# Nanobody mutations at an interface with a Helicobacter pyrophosphokinase

The target is 2-amino-4-hydroxy-6-hydroxymethyldihydropteridine pyrophosphokinase from Helicobacter.

Target sequence: MRALYFSYFFPYQRSIDSKLPYTITLGIGGNVGDCKRCFMHLWRWFMRNKNFSILSTSPIYQNPPFGYKNQNDFYNATITLATRLGVCEIFGLVFYLERRFGRPKKRAFKNAPRKLDLDIIFFNDLILKRPYLKIPHSKWHQRESVLVPLFLEYLTQKRWK

Starting nanobody (VHH), numbered sequentially along the chain: QVQLQESGGGLVQAGSSLRLACAATGSISNINATGWYRQAPGKQRGMVAIILLDVFIEYADSVKGRFTISRDNAKNTVYLQMNSLKPEDTATYYCHAQSLSYANGRVTITEYWGQGTQVTVSS

Modelled complex:
């Protein structure tokens, strides 16, 4: 099923500019448990962390699973942050946050349901092409789970101005 | 650059149907949203229907159940089928497209507009 959800903090737009030097965009997703609540906890984590300022978020986009179809729909959003952390620090942090909010379970199979996925979509104007990390995200222009929330994040900003 | 060309407008009686078409040409590979807006004299331009990424369709409440948006990707053309037309549907109808790009550390939405086609619905 495809649906949009407009909830507290998704979407969100900060009214005051940040002084932090770097702008990053993360894709967030999940399809196990209460994903909307998980996204709210992640939002609060960034709000409490002095290394970050939340600039904006998208609405939450429910969409069908890709690949293994015997699983729940995915919930996806984007979050755009200002930060003082560098790309290597953000890369490590993504793994930490996935563990913190998406408590690991025994692996059943490839592409098994996940409570939380985090992807780095953009990091400033950085272009990075490593086997384990590509920025911009290699599929950002192709995947609806990234493009729909990303487009709505920036479309909402334009319409409100 | 993207160019949008509308067609299919005209003068019709209330209860009639019209089909608007909008053909896109130019750098069209990056168009993420297409749709229709309308503006009646003395009113602000408003959304009528939008297709986002060929997977999400949204309508204004005033046209739900009467209007249908569709897209032919082979022809790069978006259509608006307007059924059960009412005098309040009288407006200039504009084709609209948006693309999302990322350059120089910024996400940019570029909007493209057609010239508009007049739809007039008489009693």
């Amino acid at each position: 099923m495809r649906a949009l959800y407009f909830s507290y903090f998704f979407p969100y737009q900060r009214s005051i500019d940040s002084k932090l030097p770097y702008t990053i965009t993360l894709g967030i997703g999940g399809n196990v448990g209460d994903c909307k609540r998980c996204f709210m906890h992640l939002w609060r984590w960034f709000m409490r962390n002095k290394n970050f300022s939340i600039l904006s978020t998208s609405p939450i986009y429910q969409n069908p699973p890709f690949g293994y179809k015997n699983q729940n729909d995915f919930y996806n959003a984007t979050i755009t942050l200002a930060t003082r952390l560098g790309v290597c620090e953000i890369f490590g942090l993504v793994f930490y946050l996935e563990r913190r909010f998406g408590r690991p379970k025994k692996r059943a199979f490839k592409n098994a349901p996940r409570k939380l996925d985090l992807d780095i979509i953009f990091f400033n104007d950085l272009i990075l092409k490593r086997p384990y990390l590509k920025i911009p995200h290699s599929k950002w222009h192709q995947r609806e789970s990234v493009l729909v929330p990303l487009f709505l994040e920036y479309l909402t900003q334009k319409r409100w101005k | 650059q993207v160019q949008l060309q509308e067609s299919g407008g005209g003068l019709v009686q209330a209860g009639s149907s019209l089909r608007l078409a909008c053909a896109a040409t130019g750098s069209i590979s990056n168009i993420n949203a297409t749709g229709w807006y309308r503006q009646a004299p003395g009113k602000q331009r408003g959304m009528v229907a939008i297709i986002l990424l060929d997977v999400f369709i949204e309508y204004a409440d005033s046209v739900k159940g009467r209007f249908t948006i569709s897209r032919d990707n082979a022809k790069n053309t978006v259509y608006l089928q307007m059924n059960s037309l009412k005098p309040e549907d009288t407006a200039t109808y504009y084709c609209h497209a948006q693309s999302l790009s990322y350059a120089n550390g910024r996400v940019t939405i570029t909007e493209y507009w057609g010239q508009g086609t007049q739809v007039t619905v008489s009693s």

All structures and changes in binding described here come from computational prediction, and none is a laboratory measurement.

## The helix around target F151 and its margins

The first variant carries N32->R in CDR1. In the starting design, N32 rests against F151, a helical residue of the target. The mutation is predicted to be deleterious, and the model finds no reliable placement for the nanobody, so no contacts can be assigned to R32. A long, charged side chain may be hard to accommodate beside this hydrophobic helix. The starting sequence remains the working design.

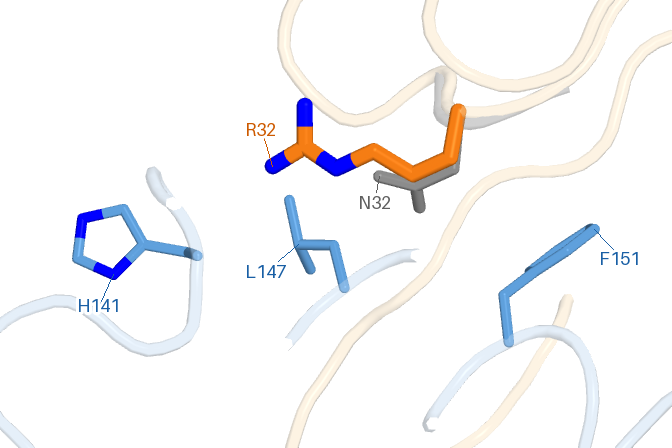
N32->R is shown near target H141, L147 and F151, with the old side chain in gray, the new one in orange and target residues in blue, as in the other close-ups. Dashes in these pictures mark polar contacts in a single prediction; the description keeps to bonds found in a majority of the models.

In CDR3, L100->M replaces a leucine that lies against L150 and F151 of the same target helix. The change is predicted to be neutral. M100 keeps both partners and also reaches target W140, while binder I109 loses touch with target L155. Methionine is hydrophobic like leucine but more flexible, and it seems to fill the same role without a net gain. L100 is retained.

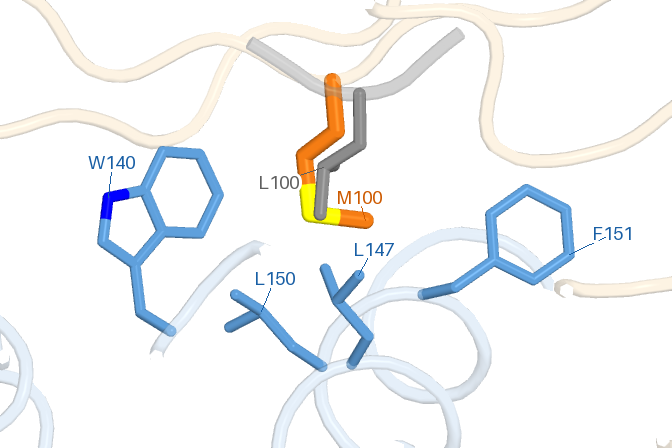
L100->M is shown with target W140, L147, L150 and F151.

Y102->T alters a CDR3 tyrosine that contacts target F122, P136 and W140 and forms a hydrogen bond with the backbone of target N124. This variant is expected to be a weaker binder, and its position on the target becomes uncertain. Threonine has a hydroxyl but lacks the reach and broad ring of tyrosine, so it probably cannot span these residues. The working design keeps Y102.

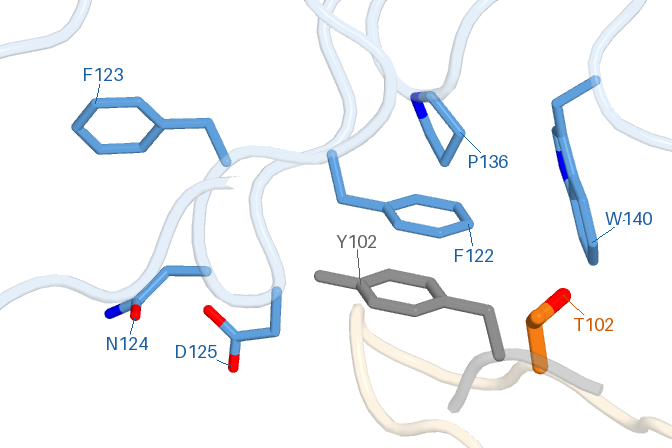
Y102->T is shown with the variant laid onto the earlier design's pose, among target F122, F123, N124, D125, P136 and W140.

The mutation L52->F falls in CDR2, where the leucine sits against target F151 and L152. It comes out behind in the prediction and is not kept. The model gives no dependable binding arrangement, which leaves the cause open. Both side chains are hydrophobic, so shape is the likelier problem: a larger, rigid ring may not fit where the leucine meets the target.

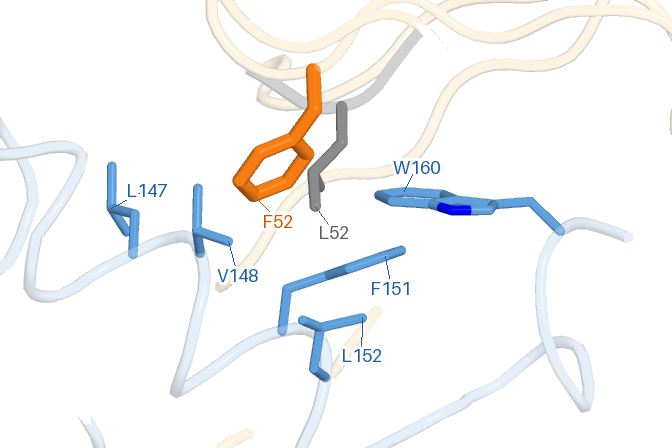
L52->F is shown with target L147, V148, F151, L152 and W160.

Two CDR3 mutations, Q98->Y and L100->T, are then made together. Binder Q98 touches target F151, and L100 touches both L150 and F151. The pair comes out about level with the working design in the prediction, although the nanobody shifts on the target. Y98 contacts F151, Y154 and L155, while T100 contacts W140 and F151 but not L150.

The shift also alters contacts elsewhere. Binder L53 exchanges target V148 for E144, and binder V107 reaches P136. Binder Y102 gains I127 but loses F122 and its hydrogen bond to N124. Gains and losses may cancel, but the effect of either mutation alone cannot be separated out. Neither is carried forward.

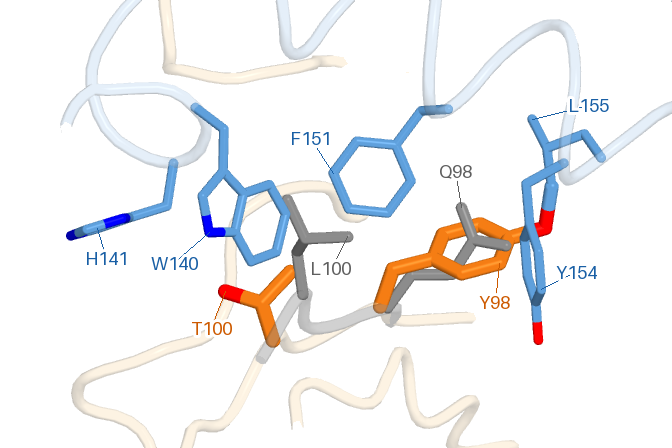
Q98->Y and L100->T are shown with the old binder laid onto the new pose, beside target W140, H141, F151, Y154 and L155.

Another double variant combines N30->M and N32->L in CDR1. N30 has no consistent partner on the target, whereas N32 lies against F151. The combination is predicted to be deleterious, and no well-defined complex emerges. Either mutation could be responsible. Since both arginine and leucine at position 32 accompany an uncertain placement, a compact, uncharged polar residue may suit this site best. Both asparagines stay.

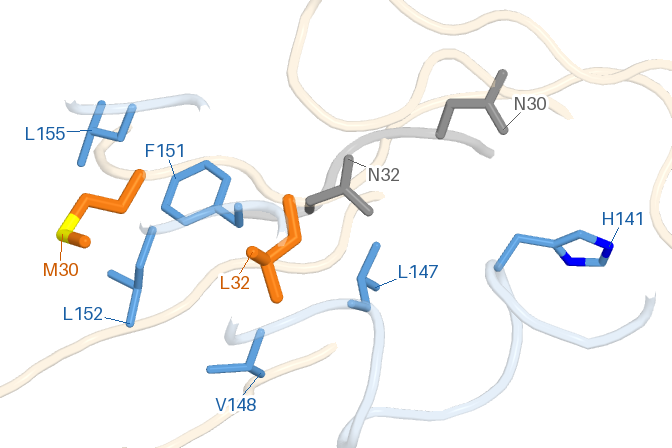
N30->M and N32->L are shown with target H141, L147, V148, F151, L152 and L155.

## The target's chain ends and the loop at N124 and D125

The next variant pairs V55->S in CDR2 with Q98->R in CDR3. Binder V55 touches R2, near the target's N-terminus, and Q98 touches F151. This variant is expected to be a stronger binder and becomes the working design. S55 stays against R2 and hydrogen-bonds to it through the serine backbone, and it also contacts and hydrogen-bonds to target E144. R98 keeps F151 and extends to W160, near the target's C-terminus.

Elsewhere, binder I50 gains W160, and the backbone of binder N104 forms a hydrogen bond with target D125. Binder N32 trades F151 for L147, and L53 loses V148. Serine plausibly suits the charged surroundings of R2 and E144 better than valine does, and arginine has the length to lie along aromatic rings. This comparison alone does not show how much each mutation contributes.

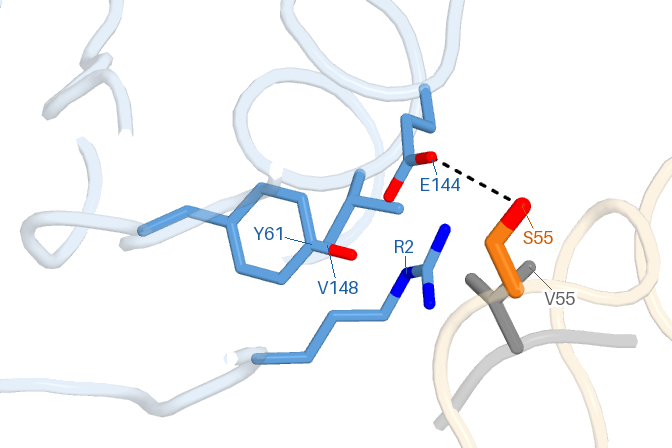
V55->S is shown with target R2, Y61, E144 and V148.

G105->R adds a side chain at a CDR3 position whose only interaction is a hydrogen bond from its own backbone to target D125. The mutation is predicted to be beneficial. R105 preserves that bond, lies against target N124 and forms a new hydrogen bond with the backbone of target P21. The likely advantage is that arginine can reach a backbone carbonyl without disrupting the existing link to D125. It joins S55 and R98 in the working design.

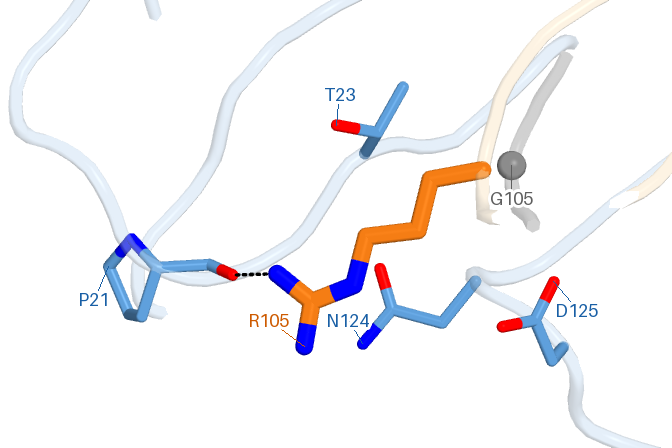
G105->R is shown with target P21, T23, N124 and D125.

In CDR2, I50->T replaces the isoleucine that now rests against target W160. The variant comes out far behind in the prediction. T50 makes no stable contact with the target, and neighboring interactions disappear too: binder F56 loses W160, framework residue M47 loses K161, and A33 loses F151. Threonine is branched like isoleucine but smaller and polar. The spread of these losses suggests that I50 provides a hydrophobic support that holds the target's C-terminal segment against the nanobody. I50 is retained.

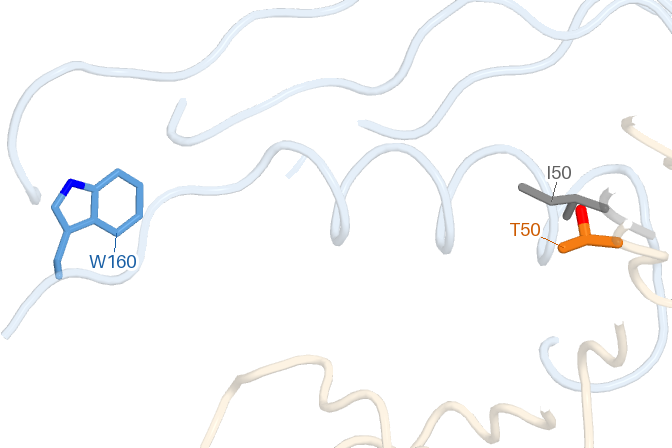
I50->T is shown with target W160.

## The surfaces around target Y154, E144 and Y61

V107->L lengthens a CDR3 side chain that contacts Y154 on the target helix. The result is predicted to be neutral. L107 keeps Y154 and adds F122 and L150, but binder F56 and E58 both lose W160, and R98 loses L155. The position evidently has room for a larger aliphatic group in the model, though the local gain may be offset by looser contact near the target's C-terminus. The working design keeps V107.

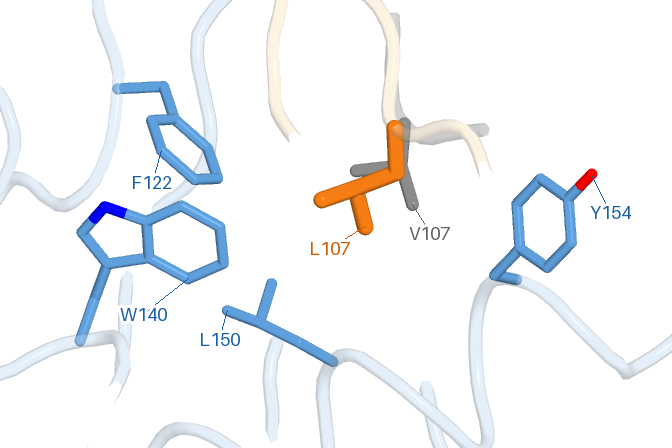
V107->L is shown with target F122, W140, L150 and Y154.

S55->V restores the starting residue at this CDR2 position while leaving R98 and R105 in place. In the working design, the serine sits against target R2 and E144. The reversion is expected to give a weaker binder. V55 touches the same residues, so the contacts alone do not explain the difference.

The serine's hydrogen bond to E144, seen in some models but not in this comparison, is one possible reason. Another is the cost of placing a nonpolar group between charged residues. The result supports a contribution from S55 to the earlier double mutation, without settling that of R98. Serine stays.

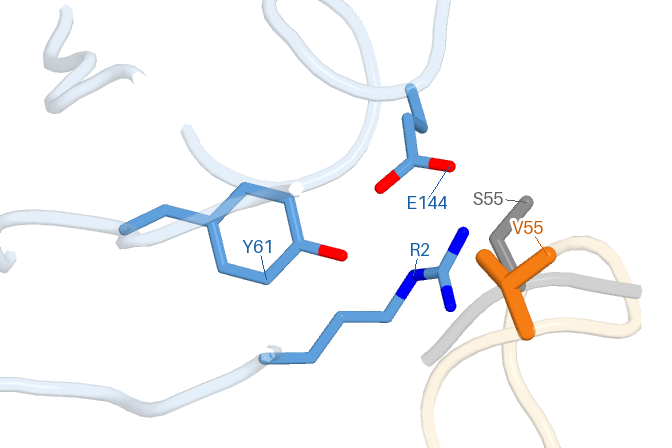
S55->V is shown with target R2, Y61 and E144.

The adjacent mutation F56->W changes a CDR2 ring that lies among target L4 and Y61, both in strands, V148 in the helix and W160 near the C-terminus. It is predicted to be deleterious. W56 retains L4, Y61 and V148 but loses W160, and binder R98 and I109 both lose target L155. The bulkier indole may nudge the C-terminal segment away from the nanobody. The mutation is not carried forward.

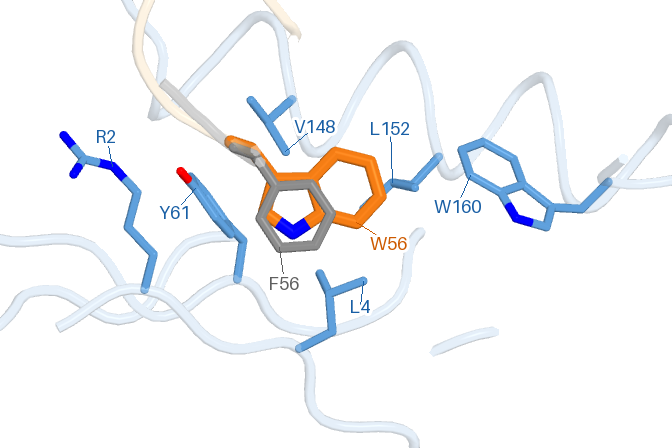
F56->W is shown with target R2, L4, Y61, V148, L152 and W160.

At the same position, F56->Y adds a hydroxyl to the ring that contacts target L4, Y61, V148 and W160. This variant comes out ahead in the prediction and becomes the working design. Y56 keeps all of those contacts and gains a hydrogen bond to W160. Together with the tryptophan result, this suggests that the site fits a single six-membered ring, with room at its edge for a polar group that helps secure W160.

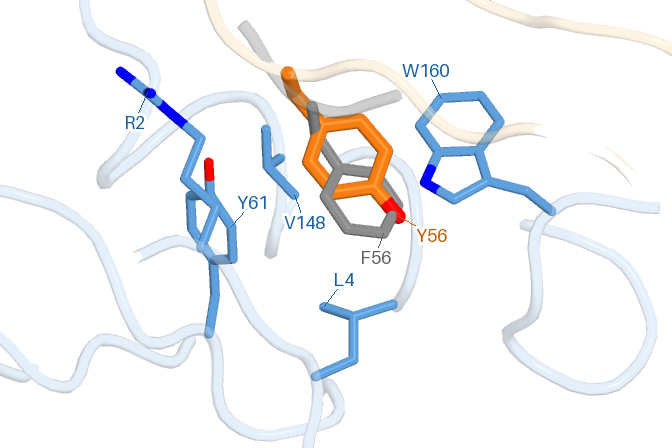
F56->Y is shown with target R2, L4, Y61, V148 and W160.

## CDR1 and the CDR3 contact with target F122

A33->V in CDR1 is combined with Y102->D in CDR3. Binder A33 only grazes target F151 and W160. Y102 now lies against target F122 and N124 and hydrogen-bonds to the N124 backbone. The variant is expected to be a much weaker binder, and the model cannot place it with any certainty.

Aspartate removes the aromatic ring and puts a negative charge near target D125, while valine may crowd the space beside F151 and W160. The result is consistent with the earlier loss on replacing Y102 alone, but it cannot be assigned to either mutation. Both are discarded.

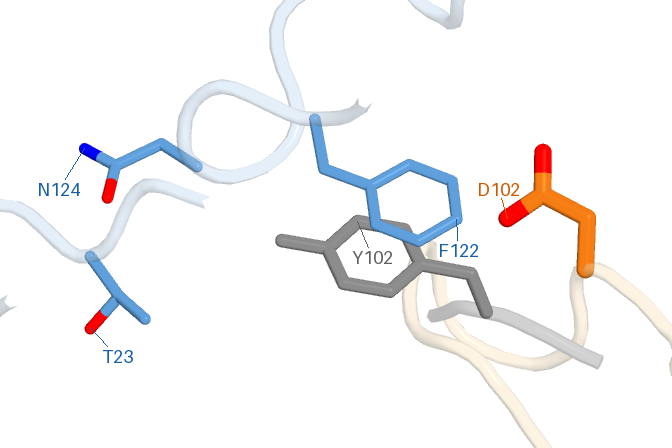
Y102->D is shown with the variant laid onto the earlier design's pose, beside target T23, F122 and N124.

Y102->R and N104->R together place two more positive charges in CDR3. Y102 contacts target F122 and N124 and bonds to the N124 backbone, while N104 uses its own backbone to hydrogen-bond to target D125. The pair is predicted to be strongly deleterious. R102 keeps F122 and the hydrogen bond to N124 and forms a salt bridge with D125, but it no longer lies against N124. R104 loses the backbone bond and only brushes D125. Farther away, binder I50 gains target K161, and R98 hydrogen-bonds to the backbone of W160.

These new interactions make the size of the predicted loss hard to explain from contacts alone. Loss of the tyrosine ring, loss of the backbone bond at position 104 and crowding of positive charge beside binder R105 could all contribute. The working design keeps Y102 and N104.

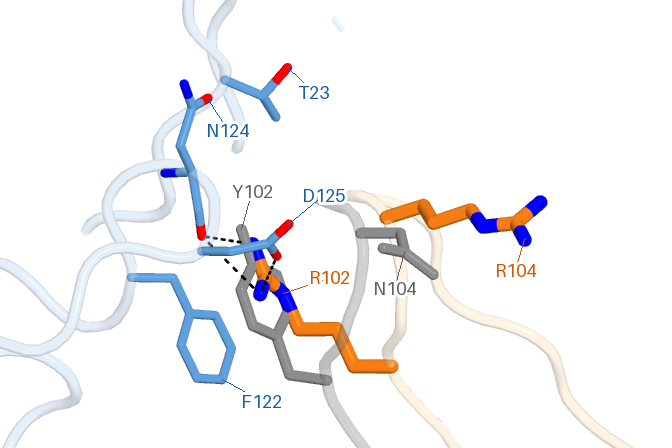
Y102->R and N104->R are shown with target T23, F122, N124 and D125.

## The final complex

The best design overall carries V55->S, F56->Y, Q98->R and G105->R. It is expected to be a much stronger binder than the starting nanobody, and its interface is modelled with confidence.

Final sequence: QVQLQESGGGLVQAGSSLRLACAATGSISNINATGWYRQAPGKQRGMVAIILLDSYIEYADSVKGRFTISRDNAKNTVYLQMNSLKPEDTATYYCHARSLSYANRRVTITEYWGQGTQVTVSS

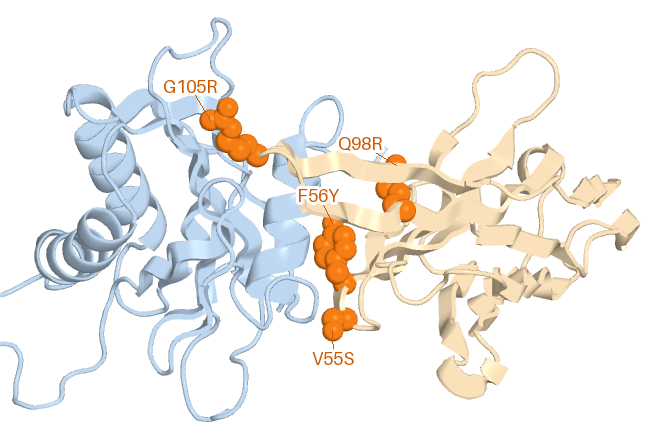
The whole final complex is shown with the target in pale blue, the binder in pale orange and the side chains that differ from the start as orange spheres.

## What the predictions favor against this target

The center of the site is the hydrophobic helix bearing target L147, V148, L150, F151 and Y154. It is covered by binder N32, L52, L53, R98, L100, V107 and I109. The predictions favor mostly medium-sized aliphatic side chains here, along with asparagine at position 32. Methionine at 100 and leucine at 107 are tolerated without benefit, whereas phenylalanine at 52 and arginine at 32 are disfavored.

Target W160 appears to be a second anchor, met by binder I50, L52, Y56, E58 and R98, with framework Y37 and M47 holding the adjacent K161. The predictions favor a hydrophobic isoleucine over threonine at position 50. At position 56 they favor tyrosine over phenylalanine, and both over tryptophan. Arginine at 98 fits this surface, although its own contribution is not isolated.

At the polar margins, the predictions favor serine at 55 beside target R2 and E144, and arginine at 105 reaching the backbone of target P21. Position 102 appears to need its tyrosine against F122 and N124, since every variant that replaces it falls behind. The backbone bonds from binder positions 104 and 105 to D125 also seem worth preserving. The changes to avoid are those that loosen the hold on W160, add a bulky ring at 52, or trade Y102 for a small or charged residue, even when a new salt bridge appears.